# Reshaping an antibody interface with a Pseudomonas carrier domain

The starting design was an antibody Fv modelled against a carrier domain-containing protein from Pseudomonas. All structures and binding effects described here were predicted by computation, not measured.

Target sequence: MGLSVVEISVEAKVAYILSEYLGVSCKLESCLRIVEDLNVDSMGVVEIVVLIGEEFDIEVPPDQVARWRSVMDIINTVQDVLRR

Starting design: VH: QVQLQQSDAELVKPGASVKISCKASGYTSTRYYIHWAKQKPEQGLEWIGYIQLSSGSTKYNEKFKGKATLTADKSSSTAYMQLNSLTSEDSAVYFCKRGPKEHWGQGTTLTVSS VL: DIQMTQSPASLSVSVGETVTITCRASENIDYFLAWYQQKQGKSPQLLVYAAAALADGVPSRFSGSGSGTQYSLKINSLQSEDFGSYYCQHVYETPWTFGGGTRLEIK

Co-folded model of the target and the binder:
């Protein structure tokens, strides 16, 4: 398989941003839990909301943020908002 | 806007130690990580390690363990890198950087003169 | 450690040409790759993150592509301000190693 134009998925962008923000040394799996596995506190969640909103040029719905438990939830929120 | 201001260039003798600073200002959370990199003209960029300002948590490239020590003062939003037992191989420009929004310091030139 | 092999080490080209720089990772890095531009005497500046996402303010003549272990930065219709050095870096796992760099010079 040669070089190709890569469509950057929401999953890839979210994983990249969170890895940079959290300082983790390994690939983020979408099943990882934000508080329990990644040790993110409430201020960390606020900062993630800002980073995600800026990256995708969206307003992250507060009611969805309140329900976030895993990285997959963040991905799903972004995908839902982008579908319009 | 976040700015990273590094300390001034250093000229030091072999065997000495130096401590380079990287002060973050602007709308800066102390939960972000400050990364350090070394640049020599012929060898490009090398990642040294990172430190989280709020907790002091660190990670090092094994190549730099024992050479570099990263510390932080969260009250002043400043990260420090101490380089020990300096030799001419340590002469380089050292950068600090904060991700994910990609903020680099201006660089600190270290010259170790025998 | 994951090694990044960047090529070419240098290029001498004219304004208006199209340039491709490549980086090969020794292991899969799943799009965890950034590209930087560095002007002489200045700090590096982010061009591309997540293999293909352009950083804010980067002209559309820059594009990143690739997957797995093979990645490229392409500059279409080179401008005079594009001369300088280019580096890739993976951020998949520590140590976050850089490619050896590519110096882009005016022919």
């Amino acid at each position: 398989m040669g070089l190709s134009v890569v469509e950057i998925s929401v999953e890839a962008k979210v994983a990249y941003i969170l890895s940079e923000y959290l300082g983790v040394s390994c690939k983020l799996e979408s099943c990882l839990r934000i508080v329990e596995d990644l040790n993110v506190d409430s201020m960390g969640v606020v900062e993630i909301v800002v980073l995600i909103g800026e990256e995708f040029d969206i307003e992250v719905p507060p009611d969805q943020v309140a329900r976030w438990r895993s990285v997959m939830d963040i991905i799903n929120t972004v995908q839902d908002v982008l579908r319009r | 806007q976040v700015q990273l201001q590094q300390s001034d260039a250093e000229l030091v003798k072999p065997g000495a130690s130096v401590k380079i600073s990287c002060k973050a200002s602007g709308y800066t959370s102390t939960r972000y990580y400050i990364h350090w990199a070394k640049q020599k003209p012929e060898q490009g960029l090398e990642w040294i390690g990172y430190i989280q300002l709020s907790s002091g948590s660190t990670k090092y490239n094994e190549k730099f363990k024992g050479k570099a020590t990263l510390t932080a003062d969260k009250s002043s939003s400043t990260a420090y890198m101490q380089l020990n037992s300096l030799t001419s191989e340590d002469s380089a420009v050292y950068f600090c950087k904060r991700g994910p929004k990609e903020h680099w310091g201006q660089g600190t030139t270290l010259t170790v003169s025998s | 450690d994951i090694q990044m092999t960047q090529s070419p080490a240098s290029l001498s080209v004219s304004v208006g040409e199209t340039v491709t720089i490549t980086c090969r990772a020794s292991e899969n890095i799943d799009y965890f790759l950034a590209w930087y531009q560095q002007k002489q005497g200045k700090s590096p500046q982010l061009l591309v993150y997540a293999a293909a996402a352009l950083a804010d303010g980067v002209p559309s003549r820059f594009s990143g592509s690739g997957s797995g272990t093979q990645y490229s930065l392409k500059i279409n219709s080179l401008q005079s301000e594009d001369f300088g050095s280019y580096y890739c870096q993976h951020v998949y796992e520590t140590p976050w190693t850089f490619g050896g760099g590519t110096r882009l010079e005016i022919k």

Binder residues are labelled HC (heavy chain) or LC (light chain) and numbered sequentially along each chain; unlabelled residues belong to the target.

The light chain gathered around helical Tyr16, which touched LC Phe32, LC Tyr49, LC Ala50 and LC Val91. HC Pro100 rested against Glu20, Tyr21 and Leu51, while HC Tyr33 and HC Tyr50 hydrogen-bonded to the backbone at Leu22 and Gly23. Salt bridges joined HC Arg31 to Asp41 and Glu47, HC Lys97 to Glu20, and LC Asp30 to Lys27. Each trial modified the best design so far, called the working design.

## Trial 1: LC Trp96Arg

LC Trp96Arg yielded a tighter predicted binder and was carried forward. The CDR-L3 tryptophan had only grazed Val24, whereas arginine formed a salt bridge with Glu20 and hydrogen bonds to the backbone of Ser19 and Val24. These gains apparently outweighed the loss of two polar contacts from HC Arg31.

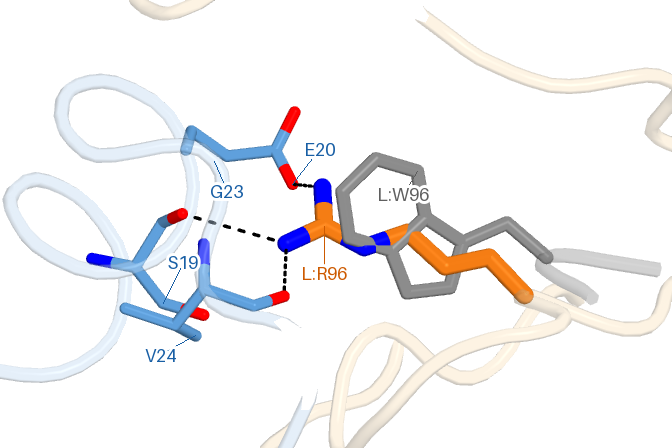
LC Trp96Arg, with the old side chain gray, the new one orange, and target residues Ser19, Glu20, Gly23 and Val24 blue. The close-ups each come from a single predicted structure, whose polar contacts are dashed; some don't hold up in repeat predictions, and the text doesn't count them.

## Trial 2: LC Tyr49Glu

LC Tyr49Glu seemed to hurt predicted binding badly and was discarded. The framework tyrosine had lain against Tyr16 and hydrogen-bonded to Glu55. Glutamate paired with Lys13 but brought its negative charge near Glu55, and the pose shifted. Repulsion and lost aromatic packing probably both contributed.

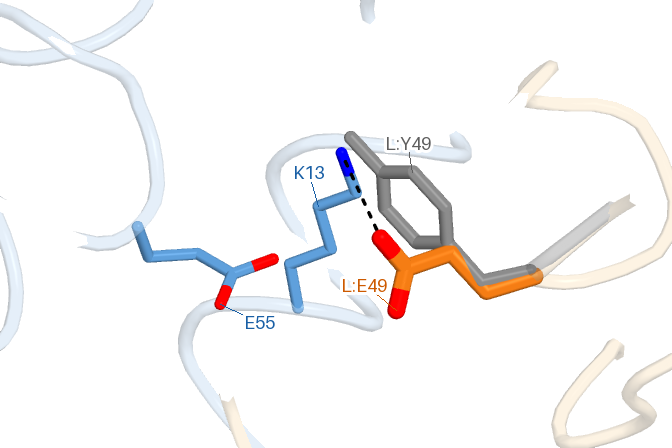
LC Tyr49Glu near Lys13 and Glu55, with the old binder laid onto the new pose.

## Trial 3: LC Tyr49Asn

Predicted affinity after LC Tyr49Asn stood far below that of the working design, so tyrosine stayed. The variant could not be placed reliably, leaving no new contacts to interpret. Since asparagine is neutral, the result suggested that this position required more than avoiding a negative charge.

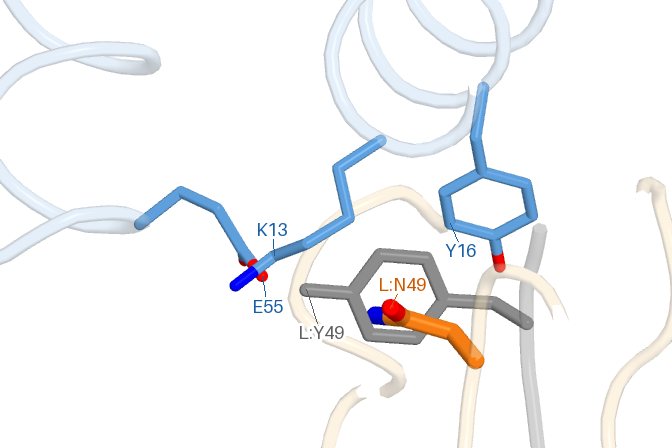
LC Tyr49Asn with Lys13, Tyr16 and Glu55.

## Trial 4: LC Tyr49Pro + LC Ala50Tyr

LC Tyr49Pro + LC Ala50Tyr was predicted to weaken binding greatly and was dropped. Proline still touched Tyr16, and the new CDR-L2 tyrosine took over the hydrogen bond to Glu55, but the binder moved. Proline may have strained the backbone, or tyrosine may have crowded the space alanine had occupied beside Ala12 and Tyr16.

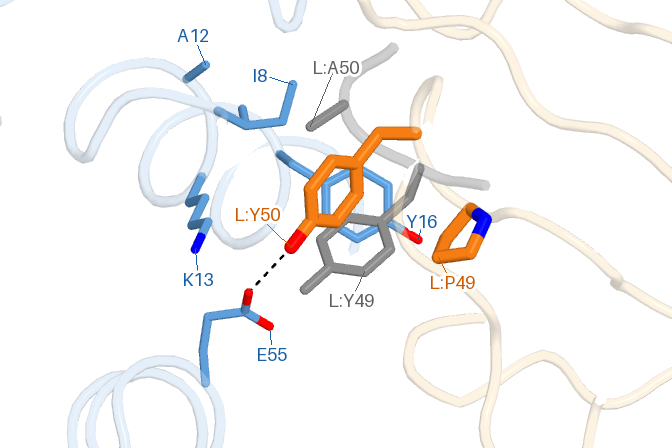
LC Tyr49Pro + LC Ala50Tyr with Ile8, Ala12, Lys13, Tyr16 and Glu55.

## Trial 5: HC Ser29Phe + HC Tyr33Lys

In modelled binding, the HC Ser29Phe + HC Tyr33Lys variant fell far short of the working design and was set aside. In CDR-H1, phenylalanine lost serine's hydrogen bond to Glu47 and found no lasting partner. Lysine exchanged tyrosine's contacts with Leu22 and Gly23 for backbone hydrogen bonds at Glu20 and Tyr21. Neither replacement could be blamed alone.

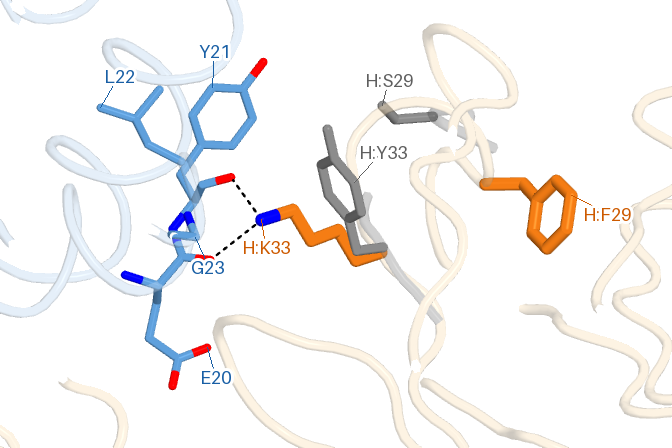
HC Ser29Phe + HC Tyr33Lys with Glu20 through Gly23, the old binder laid onto the new pose.

## Trial 6: HC Gly99Ala

HC Gly99Ala gave a binder predicted to be tighter and entered the working design. Glycine in CDR-H3 had scarcely reached Glu20; alanine's methyl group settled against it, as did LC Val91. Closer packing plausibly compensated for the lost salt bridge between HC Lys97 and Glu20.

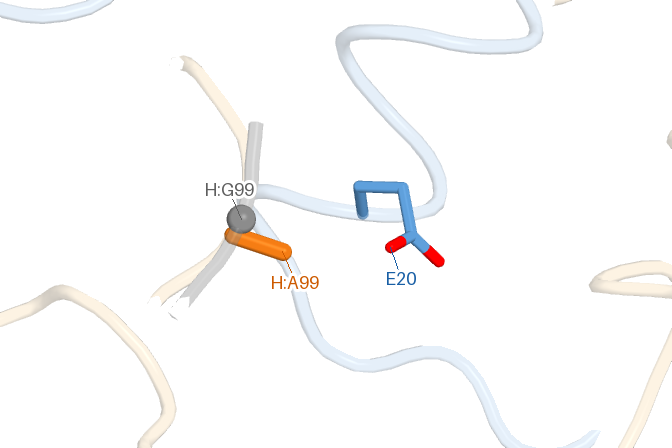
HC Gly99Ala beside Glu20.

## Trial 7: HC Leu53Ile

HC Leu53Ile appeared not to matter for predicted binding and was not kept. Neither isomer made persistent contact with the target from this CDR-H2 position, which probably explained the indifference.

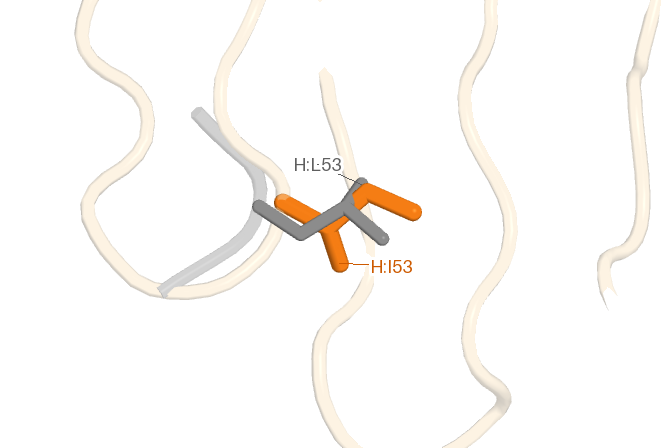
HC Leu53Ile, with no target residue close enough to draw.

## Trial 8: HC Glu102Asp

Computed affinity after HC Glu102Asp stood about level with that of the working design, which was retained. Shortening this CDR-H3 side chain withdrew a negative charge from near Glu20. Packing on Ile17 and Leu51 diminished elsewhere, perhaps cancelling any benefit.

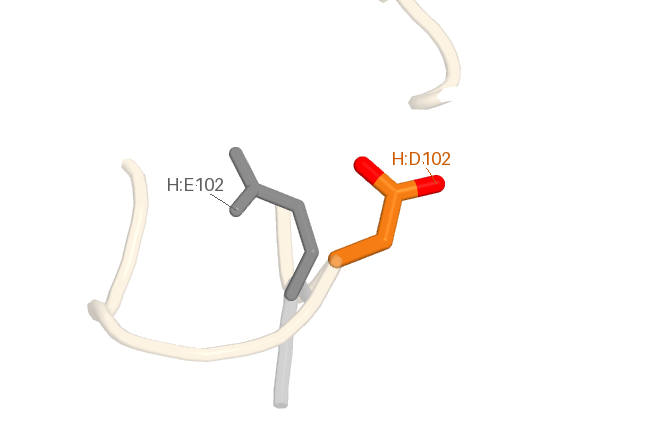
HC Glu102Asp, with no target residue near enough to show.

## Trial 9: LC Glu93Leu

LC Glu93Leu was predicted to leave binding essentially unchanged and was not adopted. The CDR-L3 glutamate had brushed Ser25 and Cys26, and leucine rested against Cys26. This added hydrophobic contact apparently counted for little.

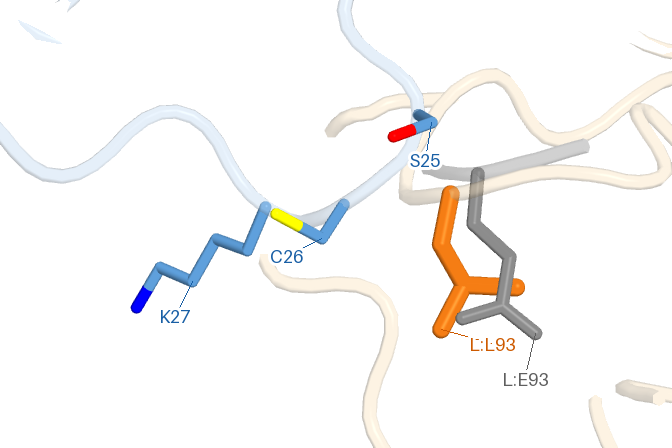
LC Glu93Leu beside Ser25, Cys26 and Lys27.

## Trial 10: HC Ser29His

The HC Ser29His variant underperformed the working design in predicted binding, so serine remained. Histidine replaced serine's hydrogen bond to Glu47 with one to that residue's backbone and also touched Leu51. However, HC Arg31 lost its contacts with Asp41, Met43 and Glu47, suggesting that the larger ring had displaced a useful neighbor.

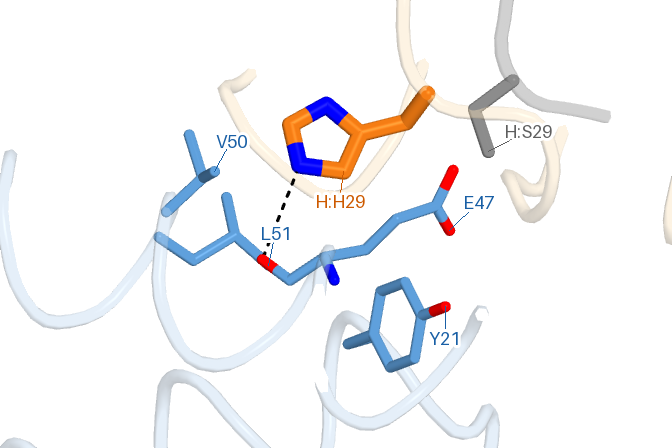
HC Ser29His with Tyr21, Glu47, Val50 and Leu51.

## Trial 11: HC Arg31Glu

HC Arg31Glu yielded a much looser predicted binder and was rejected. Arginine had stretched across Tyr21, Met43 and Glu47 and paired with Asp41; glutamate kept only the Tyr21 contact. A shorter, negative side chain was presumably ill suited to this acidic patch.

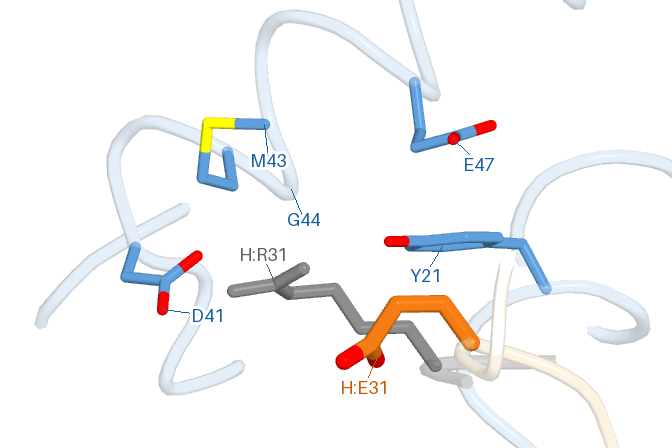
HC Arg31Glu with Tyr21, Asp41, Met43 and Glu47.

## Trial 12: HC Tyr50Phe

HC Tyr50Phe seemed to make little difference to computed binding, and tyrosine was retained. Removing the hydroxyl eliminated a hydrogen bond to the Gly23 backbone, but the CDR-H2 ring still covered that residue. The bond may have been worth little more than bonding to water.

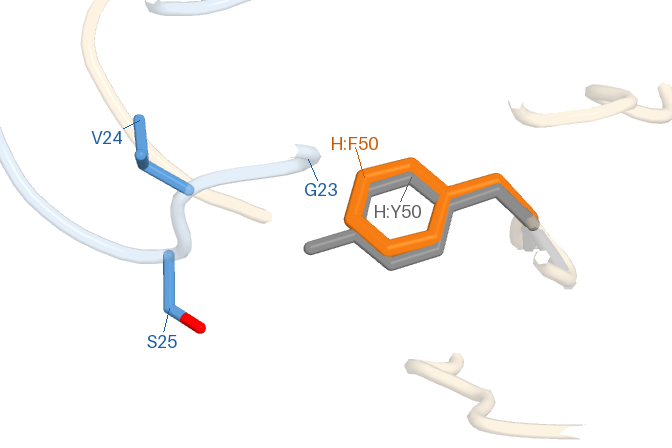
HC Tyr50Phe beside Gly23, Val24 and Ser25.

## Trial 13: HC Ser29Thr + LC Arg96Asn

Expected affinity after HC Ser29Thr + LC Arg96Asn lay below that of the working design, and neither was kept. Asparagine lost arginine's links to Glu20 and Val24. Threonine touched Glu47 without serine's hydrogen bond, and HC Arg31 again parted from Asp41. Either replacement could have contributed.

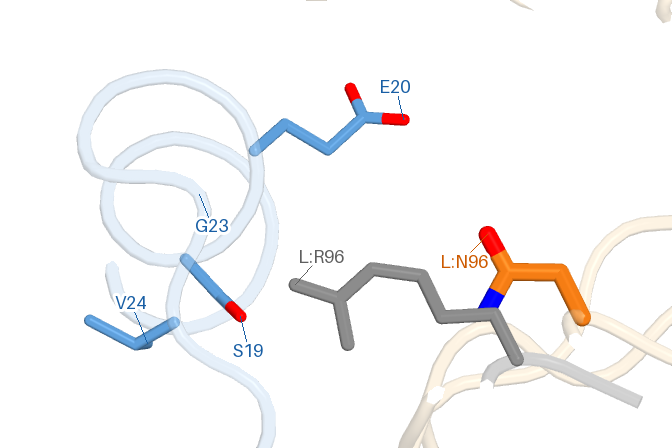
LC Arg96Asn with Ser19, Glu20, Gly23 and Val24.

## Trial 14: HC Glu102Asp + LC Phe32Leu

HC Glu102Asp + LC Phe32Leu was predicted to strengthen binding, and both were carried forward. Aspartate again removed the like charge near Glu20. In CDR-L1, leucine kept Ala15 and Tyr16 but released Ser19 and Lys27, while LC Tyr31, LC Ala34 and LC Ala50 gained contacts with Ile8, Tyr16 and Lys13, respectively. Because the aspartate alone had been neutral, the smaller leucine probably helped the light chain settle against the helix, although it may have needed its partner.

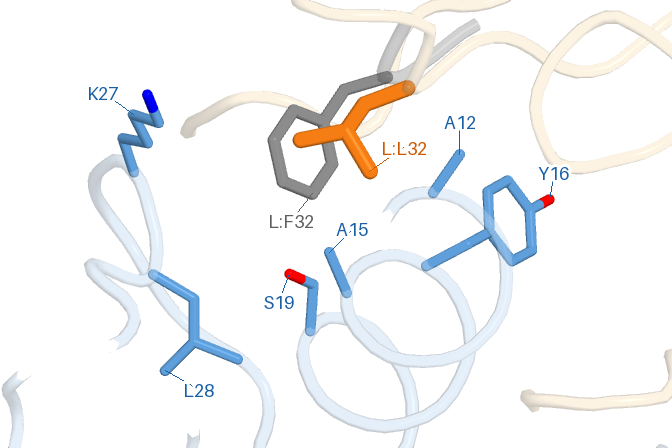
LC Phe32Leu with Ala15, Tyr16, Ser19 and Lys27.

## Trial 15: LC Arg96Tyr

Predicted binding of the LC Arg96Tyr variant trailed the working design by a wide margin, so arginine stayed. Tyrosine preserved the hydrogen bond to Val24 but lost the one to Ser19 and the salt bridge to Glu20. HC Lys97 paired with Glu20 again, apparently an inadequate substitute.

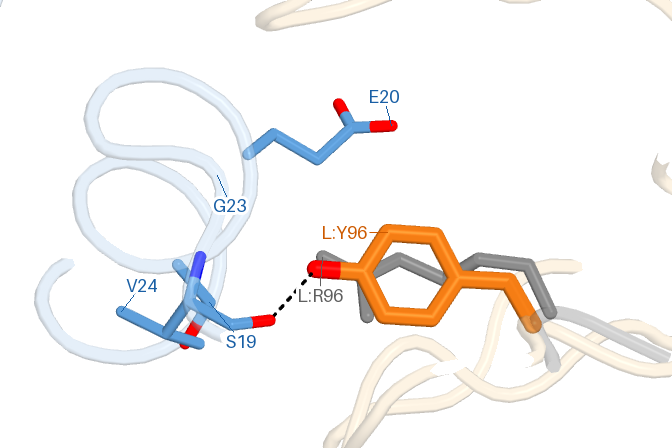
LC Arg96Tyr with Ser19, Glu20, Gly23 and Val24.

## Trial 16: LC Ala50Phe

LC Ala50Phe produced a far looser modelled binder and was discarded. Alanine had fitted against Ala12, Lys13 and Tyr16. Phenylalanine lost Lys13, the pose shifted, and contacts with Ile8, Val24 and Ser25 were lost elsewhere. The ring was probably too bulky for this space.

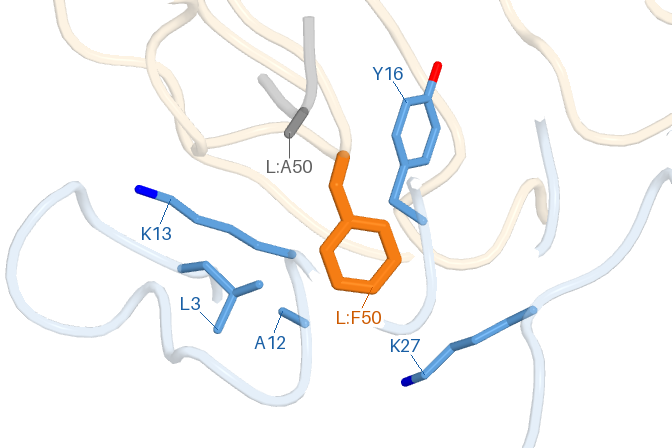
LC Ala50Phe with Ala12, Lys13 and Tyr16.

## What this target wants from a binder

The best design emerged from trial 14 and combined HC Gly99Ala + HC Glu102Asp + LC Phe32Leu + LC Trp96Arg. It was predicted to bind far better than the starting design, with a confidently modelled interface.

Final design: VH: QVQLQQSDAELVKPGASVKISCKASGYTSTRYYIHWAKQKPEQGLEWIGYIQLSSGSTKYNEKFKGKATLTADKSSSTAYMQLNSLTSEDSAVYFCKRAPKDHWGQGTTLTVSS VL: DIQMTQSPASLSVSVGETVTITCRASENIDYLLAWYQQKQGKSPQLLVYAAAALADGVPSRFSGSGSGTQYSLKINSLQSEDFGSYYCQHVYETPRTFGGGTRLEIK

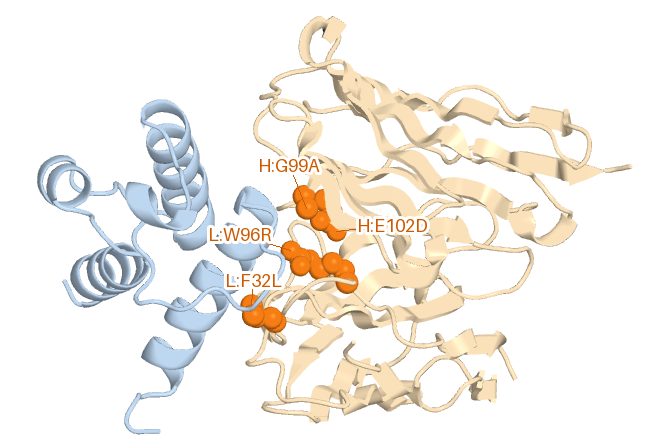
The final complex, with the target pale blue, the binder pale orange and side chains that differ from the start as orange spheres.

The predictions favored arginines facing two acidic sites: LC Arg96 at Glu20 and the neighboring backbone, and HC Arg31 at Asp41. Around Tyr16, they favored aromatic LC Tyr49, which also bonded to Glu55, together with compact, nonpolar LC Ala50 and LC Leu32. HC Ala99 supplied close packing on Glu20, and small, polar HC Ser29 suited Glu47.

The predictions argued against removing either arginine, replacing LC Tyr49, or adding bulk at LC Ala50 or HC Ser29. The replacements tried at HC Tyr50, HC Leu53 and LC Glu93 were tolerated but brought no predicted gain.